Researcher: The site on this cytochrome P460 domain-containing protein mixes greasy side chains, charges of both signs and loops with exposed backbone. How can an 82-residue minibinder satisfy all three?

The target sequence is: MKNLAGVAIMSVLVSGSTLAGGDPEFVPFPEGYKDGFSNYATVNRMNGKQLARLYANDKAVAGVRAGGETAEGAVVVMEIYKIRKDAEGNPVKDAAGLFVPEGLAAIAVMQKSGSWPEGFPAGHRAGDWGFALYTPNGEPKPNELECAGCHIPKKDQDYLFTWSQLKAYVQSR

The starting binder is: VELSPEYTEELKEEAAEELKAKLKSYSVFYYPDPENPDNTLAKLLMEFEKDGEPIYVALNFVNGELVSAYFLEEDDFYLRLN

Predicted structure:
């Protein structure tokens, strides 16, 4: 009998990899970002399961204000929150229609530089942006190297999924 | 190279059988490979339910060939979904 030759999923699951997510060696955790950066948006993520809070440093804000794109040294932080669910598993929303956060799950960091070290692979970057994923405590969070690939299609919005929110924030100030 | 619908159905069924779980939802995403522009990367994300508990699985492909698979916690699974 030859029907057992195709059991690929279980074999691959045993062989799975847990590479570190992003490049925390090159993209450090931005200490003090909650107090020092601009909180430019709070959004329900399109997955319907998470809330995001977005922060941008002064380089990011000033660059958008002056030239319509983030400047060298821009840092963008996305806090990813678990959300409260009701007894039926549906998201709970506040009066403004935002999900109610029930705990920080991860902190995603993007940093822009025109002068990355030679040891930082171009394949890990989207334009001049490097990426890292952190735990709520600021420790590197294991993940796959998928950040750059997902952001590359956003080239026309400075590689940012929340570009429109950042622009609106800057314009309101 | 995209995944065929027939192959995708086979993978979902095989995973459900191996886990002894019910498939609740799935998504397929395609990405450029920044290191090798001629490659097409894909991810098949699957949520299962077993005995009232969720199970989250990611399958990764290069040019339609399965190269890795792993379990995820809920927050990591949804992090990959925009």

Modeller: Every structure and binding effect here is computed, not measured in a laboratory. Each mutant is compared with the parent sequence, the best design so far.

Researcher: What does Y to F at position 70 of the binder do?

Modeller: Predicted binding stays about the same. In the fourth strand, the ring still lies against target E144 and adds V14, so its hydroxyl seems dispensable. The parent sequence stays.

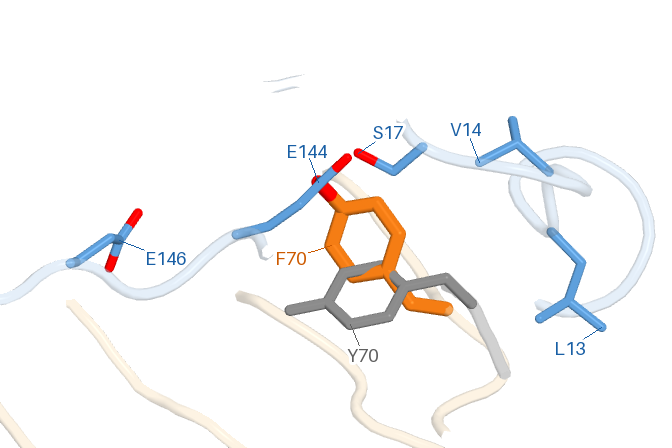
Y to F at position 70 near target V14 and E144, with old side chains gray, new ones orange and target residues blue. Dashes in these pictures mark polar contacts in a single prediction; the discussion ignores those that don't recur across predictions.

Researcher: And S to T at position 68, D to F at 76 and Y to S at 78?

Modeller: This mutant is predicted to impair binding severely, with no reliable placement on the target. In the parent's second helix, D76 pairs with target K141, and Y78 rests against target N47, K49 and Q50. Losing either could matter, whereas S68 only grazes target V12.

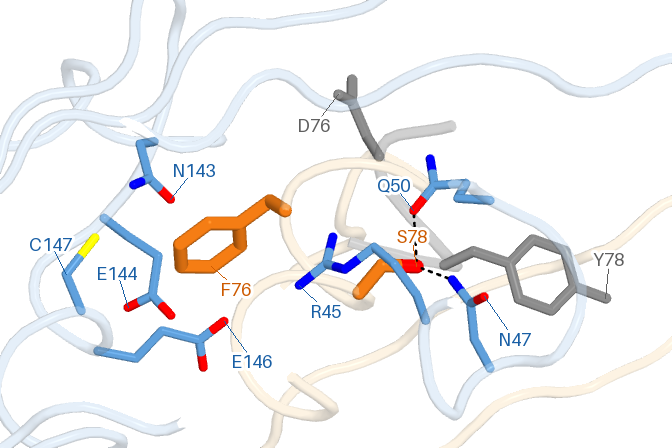
Replacements at 76 and 78 near target N47, Q50 and E144.

Researcher: What about A to F at position 69?

Modeller: Expected affinity hardly moves. This strand position trades target V12 and L13 for I9 and M10, one greasy patch for another, while binder E74 loses its salt bridge to target K85. The replacement is dropped.

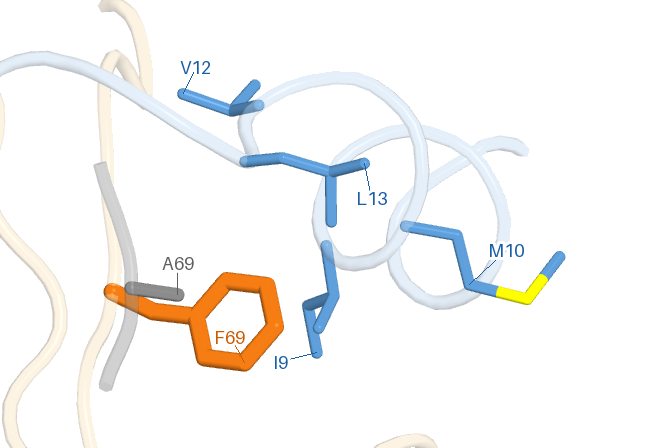
A to F at position 69 near target I9, M10, V12 and L13.

Researcher: Suppose K goes to I at position 43, Y to F at 70 and Y to T at 78?

Modeller: That is expected to reduce affinity sharply, leaving no trustworthy complex. F70 is tolerated alone, so suspicion falls on removing the Y78 ring or the salt bridge from K43, in the second strand, to target E146.

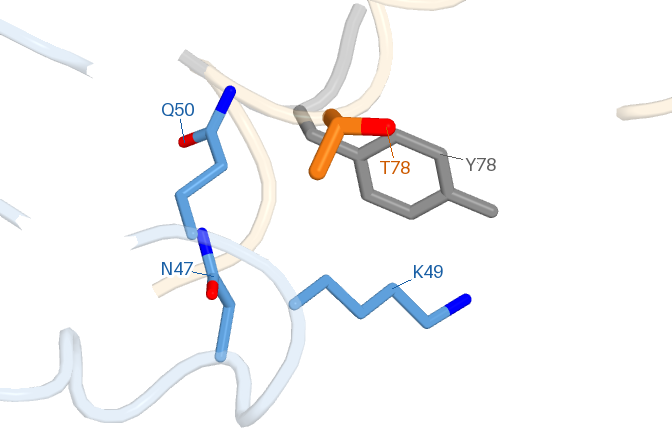
Y to T at position 78 near target N47, K49 and Q50.

Researcher: How does L to V at position 11 fare?

Modeller: Binding is predicted to be essentially unchanged. The shorter side chain in the first helix only brushes target I9, suggesting that leucine's fuller contact contributes little. L11 stays.

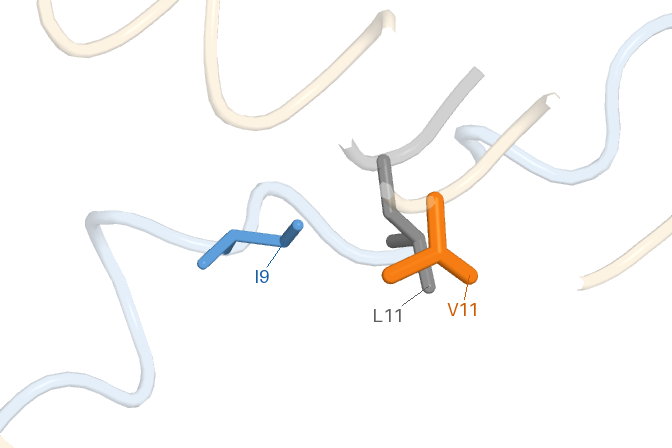
L to V at position 11 beside target I9.

Researcher: What of S to K at position 68, L to I at 81 and N to P at 82?

Modeller: Together they are predicted to improve binding, and become the parent sequence. K68 forms a salt bridge with target E144, which serine cannot. In the tail, I81 keeps its backbone hydrogen bonds to target R45 and N47 and now nestles against N47, while P82 retains the contacts with target M46, N47 and F161. Any of the three may contribute.

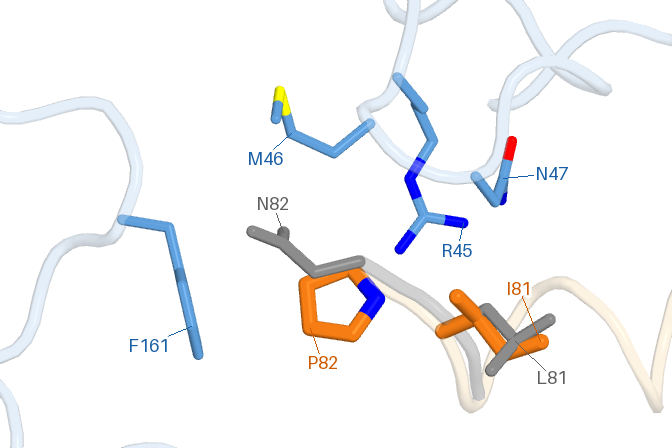
Replacements at 81 and 82 near target R45, M46, N47 and F161.

Researcher: And R to H at position 80?

Modeller: This is expected to enhance affinity, so it joins the parent sequence. Arginine touches target L145, whereas histidine touches both E144 and L145, and binder L79 now reaches L145 too. The compact ring probably fits this loop better. Binder K43 also exchanges its salt bridge with target E146 for a hydrogen bond to the E144 backbone.

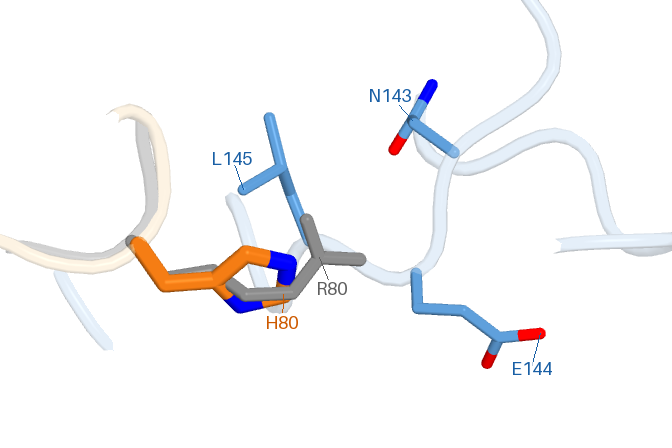
R to H at position 80 near target N143, E144 and L145.

Researcher: What happens with P to I at position 32, K to V at 43 and F to E at 71?

Modeller: The combination is predicted to impair binding and is discarded. In its loop, I32 still meets target I152 and P153, but V43 cannot supply lysine's hydrogen bond. E71 leaves target L13, V14 and G16 for a backbone bond with K2. The cost cannot be assigned to one replacement.

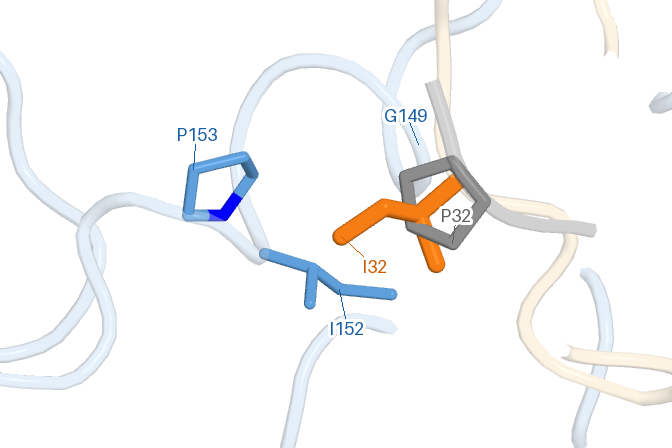
P to I at position 32 near target G149, I152 and P153.

Researcher: And V to S at position 57, D to W at 75 and Y to F at 78?

Modeller: These are expected to reduce affinity. S57 gives up a faint contact with target L13, and F78 preserves tyrosine's contacts. W75 touches more of the target, including L133, but forfeits the salt bridge to K82, and binder D76 loses target K141. Added bulk may be poor compensation for those charge pairs.

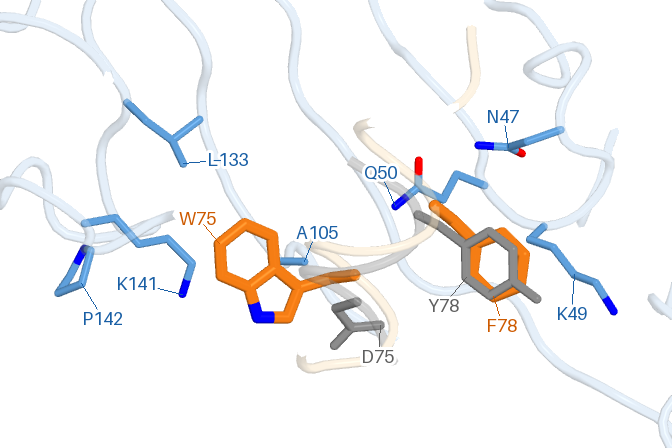
Replacements at 75 and 78 near target Q50, A105, L133 and K141.

Researcher: How about L to V at position 11, E to D at 14 and H to Q at 80?

Modeller: Little change in affinity is expected, and the parent sequence stands. The shortened first-helix residues release target A5, G6 and I9, while Q80 keeps target L145 but loses E144. Histidine therefore seems not to be essential.

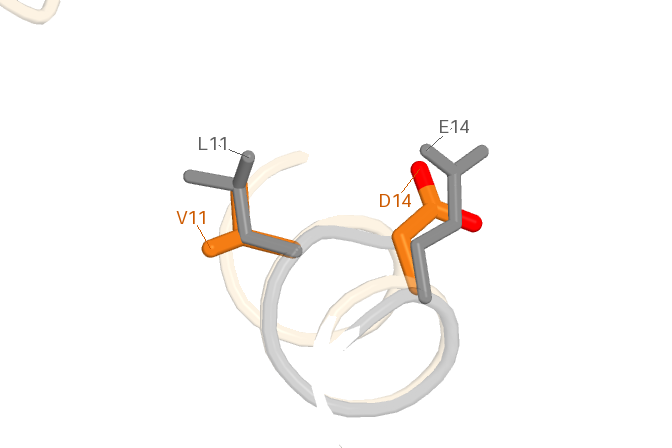
Replacements at 11 and 14, with the old binder overlaid on the new pose and no target residue near enough to draw.

Researcher: What follows from K to I at position 43, A to E at 69 and D to Q at 76?

Modeller: The mutant is predicted to impair binding, and it sits differently. I43 loses the target E144 backbone, and E69 moves from target V12 and L13 to V7 and A8. Neutral Q76 contacts target P142 and N143 instead of K141, while binder D75 switches from target K82 to K141. The disrupted polar pairing is a plausible cause.

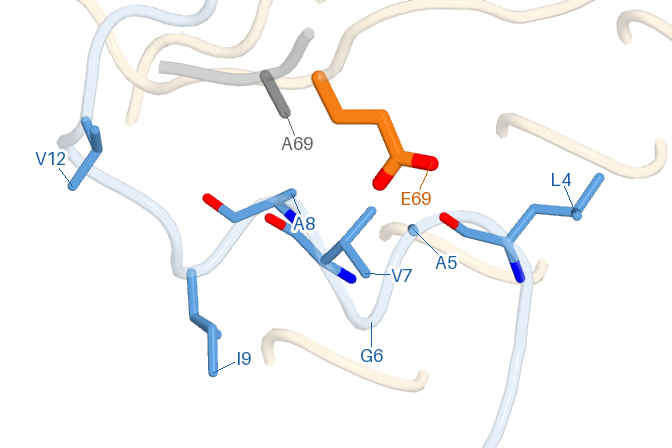
A to E at position 69 near target V7, A8, I9 and V12.

Researcher: And E to P at position 14, K to L at 43 and Y to G at 78?

Modeller: They are expected to reduce affinity greatly. G78 keeps its backbone bonds but has no side chain to cover target N47, K49 and Q50, and binder I81 and P82 lose their bonds to N47. L43 makes no lasting contact, and P14, which trades target G6 for A5, may strain the first helix.

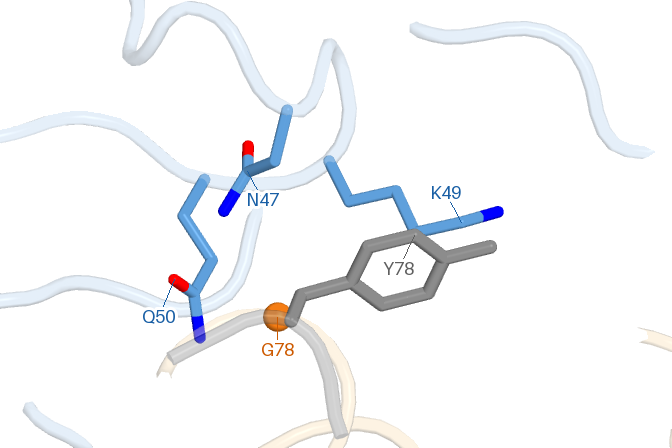
Y to G at position 78 near target N47, K49 and Q50.

Researcher: What about E to Y at position 10, L to K at 79 and P to V at 82?

Modeller: This set is predicted to impair binding severely. K79 puts a charge among hydrophobic target I80, A106 and L145, close to positive K141, which is probably costly. V82 touches target F161 but loses the backbone bond to N47, and Y10 gives up a marginal contact with target A5.

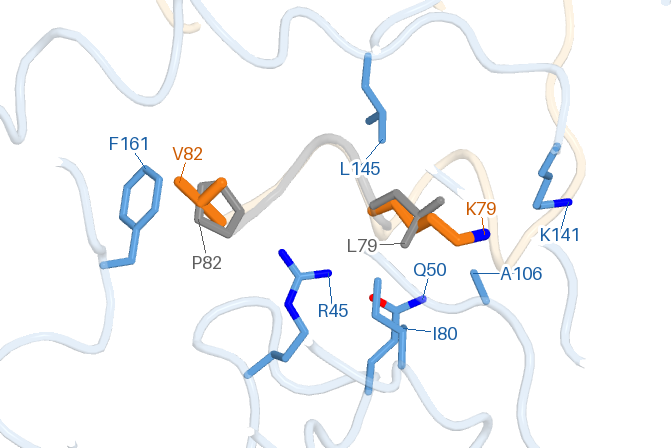
Replacements at 79 and 82 near target I80, K141, L145 and F161.

Researcher: And S to V at position 27, L to K at 41 and F to E at 71?

Modeller: The trio is predicted to improve binding and becomes the parent sequence. Where leucine in the second strand has no stable partner, K41 forms a salt bridge with target E146. Position 27 stays off the target, and E71 abandons target L13, V14 and G16. The new charge pair is the likeliest explanation, though it is not isolated.

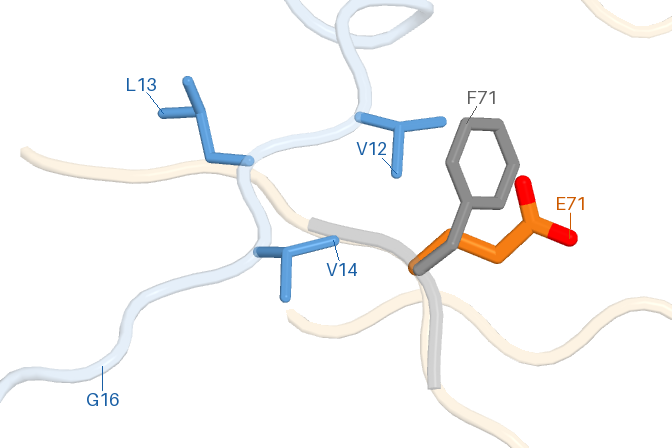
F to E at position 71 near target V12, L13, V14 and G16.

Researcher: What do E to Q at position 18, Y to P at 31 and A to V at 69 do?

Modeller: They are expected to reduce affinity. Q18 gains hydrogen bonds to the backbone of target V7 and I9, and V69 settles against I9. However, P31 keeps only target E146, losing tyrosine's contacts with G149 and C150, and proline may also distort the first strand.

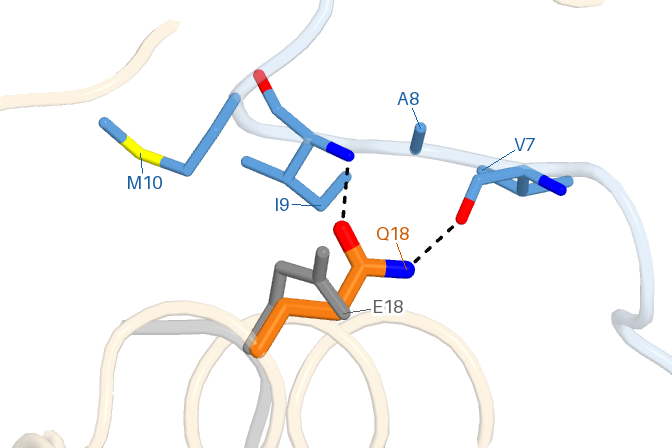
E to Q at position 18 near target V7, A8, I9 and M10.

Researcher: And E to Q at position 18 alone?

Modeller: Predicted binding is about level with the parent sequence, which stays. Instead of skimming target M10, this first-helix residue leans on I9, while binder E14 loses target G6.

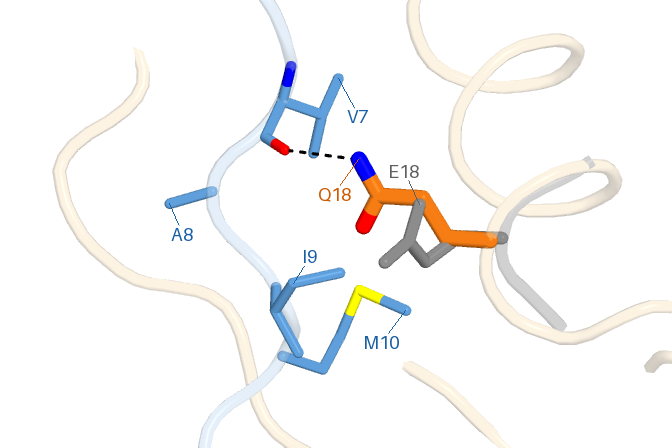
E to Q at position 18 near target I9 and M10.

Researcher: What about E to Q at position 18, L to V at 66 and A to V at 69?

Modeller: Again, no clear change in affinity is expected. Q18 bonds to the backbone of target V7, I9 and M10, V66 reaches target V7, and V69 meets target I9 and V12. These extra contacts bring no evident gain, so none is kept. With Q18 and V69 tolerated here, P31 looks responsible for the earlier loss.

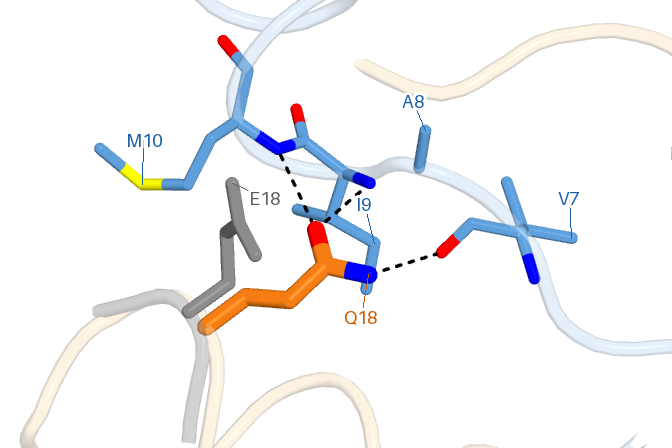
E to Q at position 18 near target V7, A8, I9 and M10.

Researcher: And A to V at position 69 alone?

Modeller: It leaves predicted binding much as it is. Valine makes fuller contact than alanine, against target A8, I9 and V12, but this stretch again seems indifferent to extra grease. A69 stays.

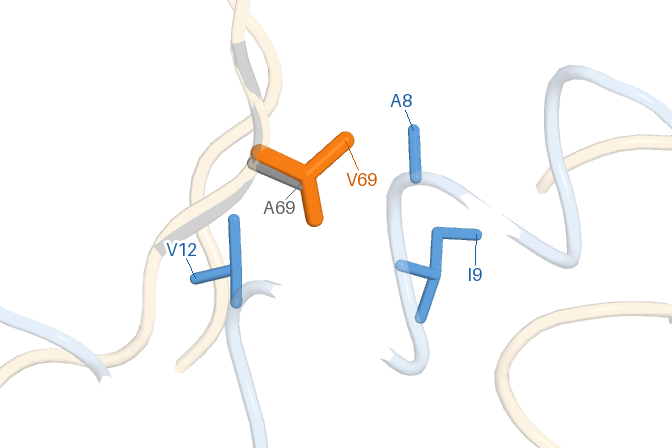
A to V at position 69 near target A8, I9 and V12.

Researcher: Which design comes out best?

Modeller: The one carrying V27, K41, K68, E71, H80, I81 and P82. It is predicted to bind far better than the starting binder, with a confidently modelled interface.

Its sequence is: VELSPEYTEELKEEAAEELKAKLKSYVVFYYPDPENPDNTKAKLLMEFEKDGEPIYVALNFVNGELVKAYELEEDDFYLHIP

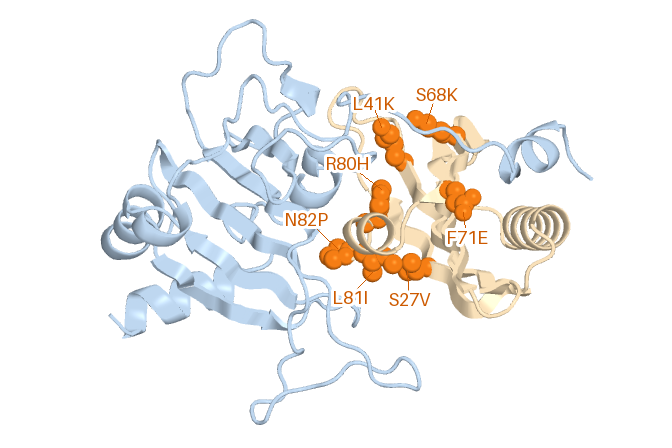
The final complex, with the target pale blue, the binder pale orange and side chains that differ from the start as orange spheres.

Researcher: So what does this target want from a binder?

Modeller: The predictions favor lysines at binder positions 41, 43 and 68, facing target E144 and E146, and acids at 74 to 76, facing target K85, K82 and K141. They favor an aromatic ring at 78, a hydrophobic residue at 79, histidine or perhaps glutamine at 80, and a tail whose backbone bonds to target R45 and N47. Binder Y31, P32 and P34 cover the target helix around G149 and I152.

They argue against small residues at 78, positive charge at 79, proline at 31, hydrophobic residues at 43 and removing the acids at 75 and 76, although all these come from combined replacements. Extra contact with the target's greasy N-terminal stretch brings little predicted benefit.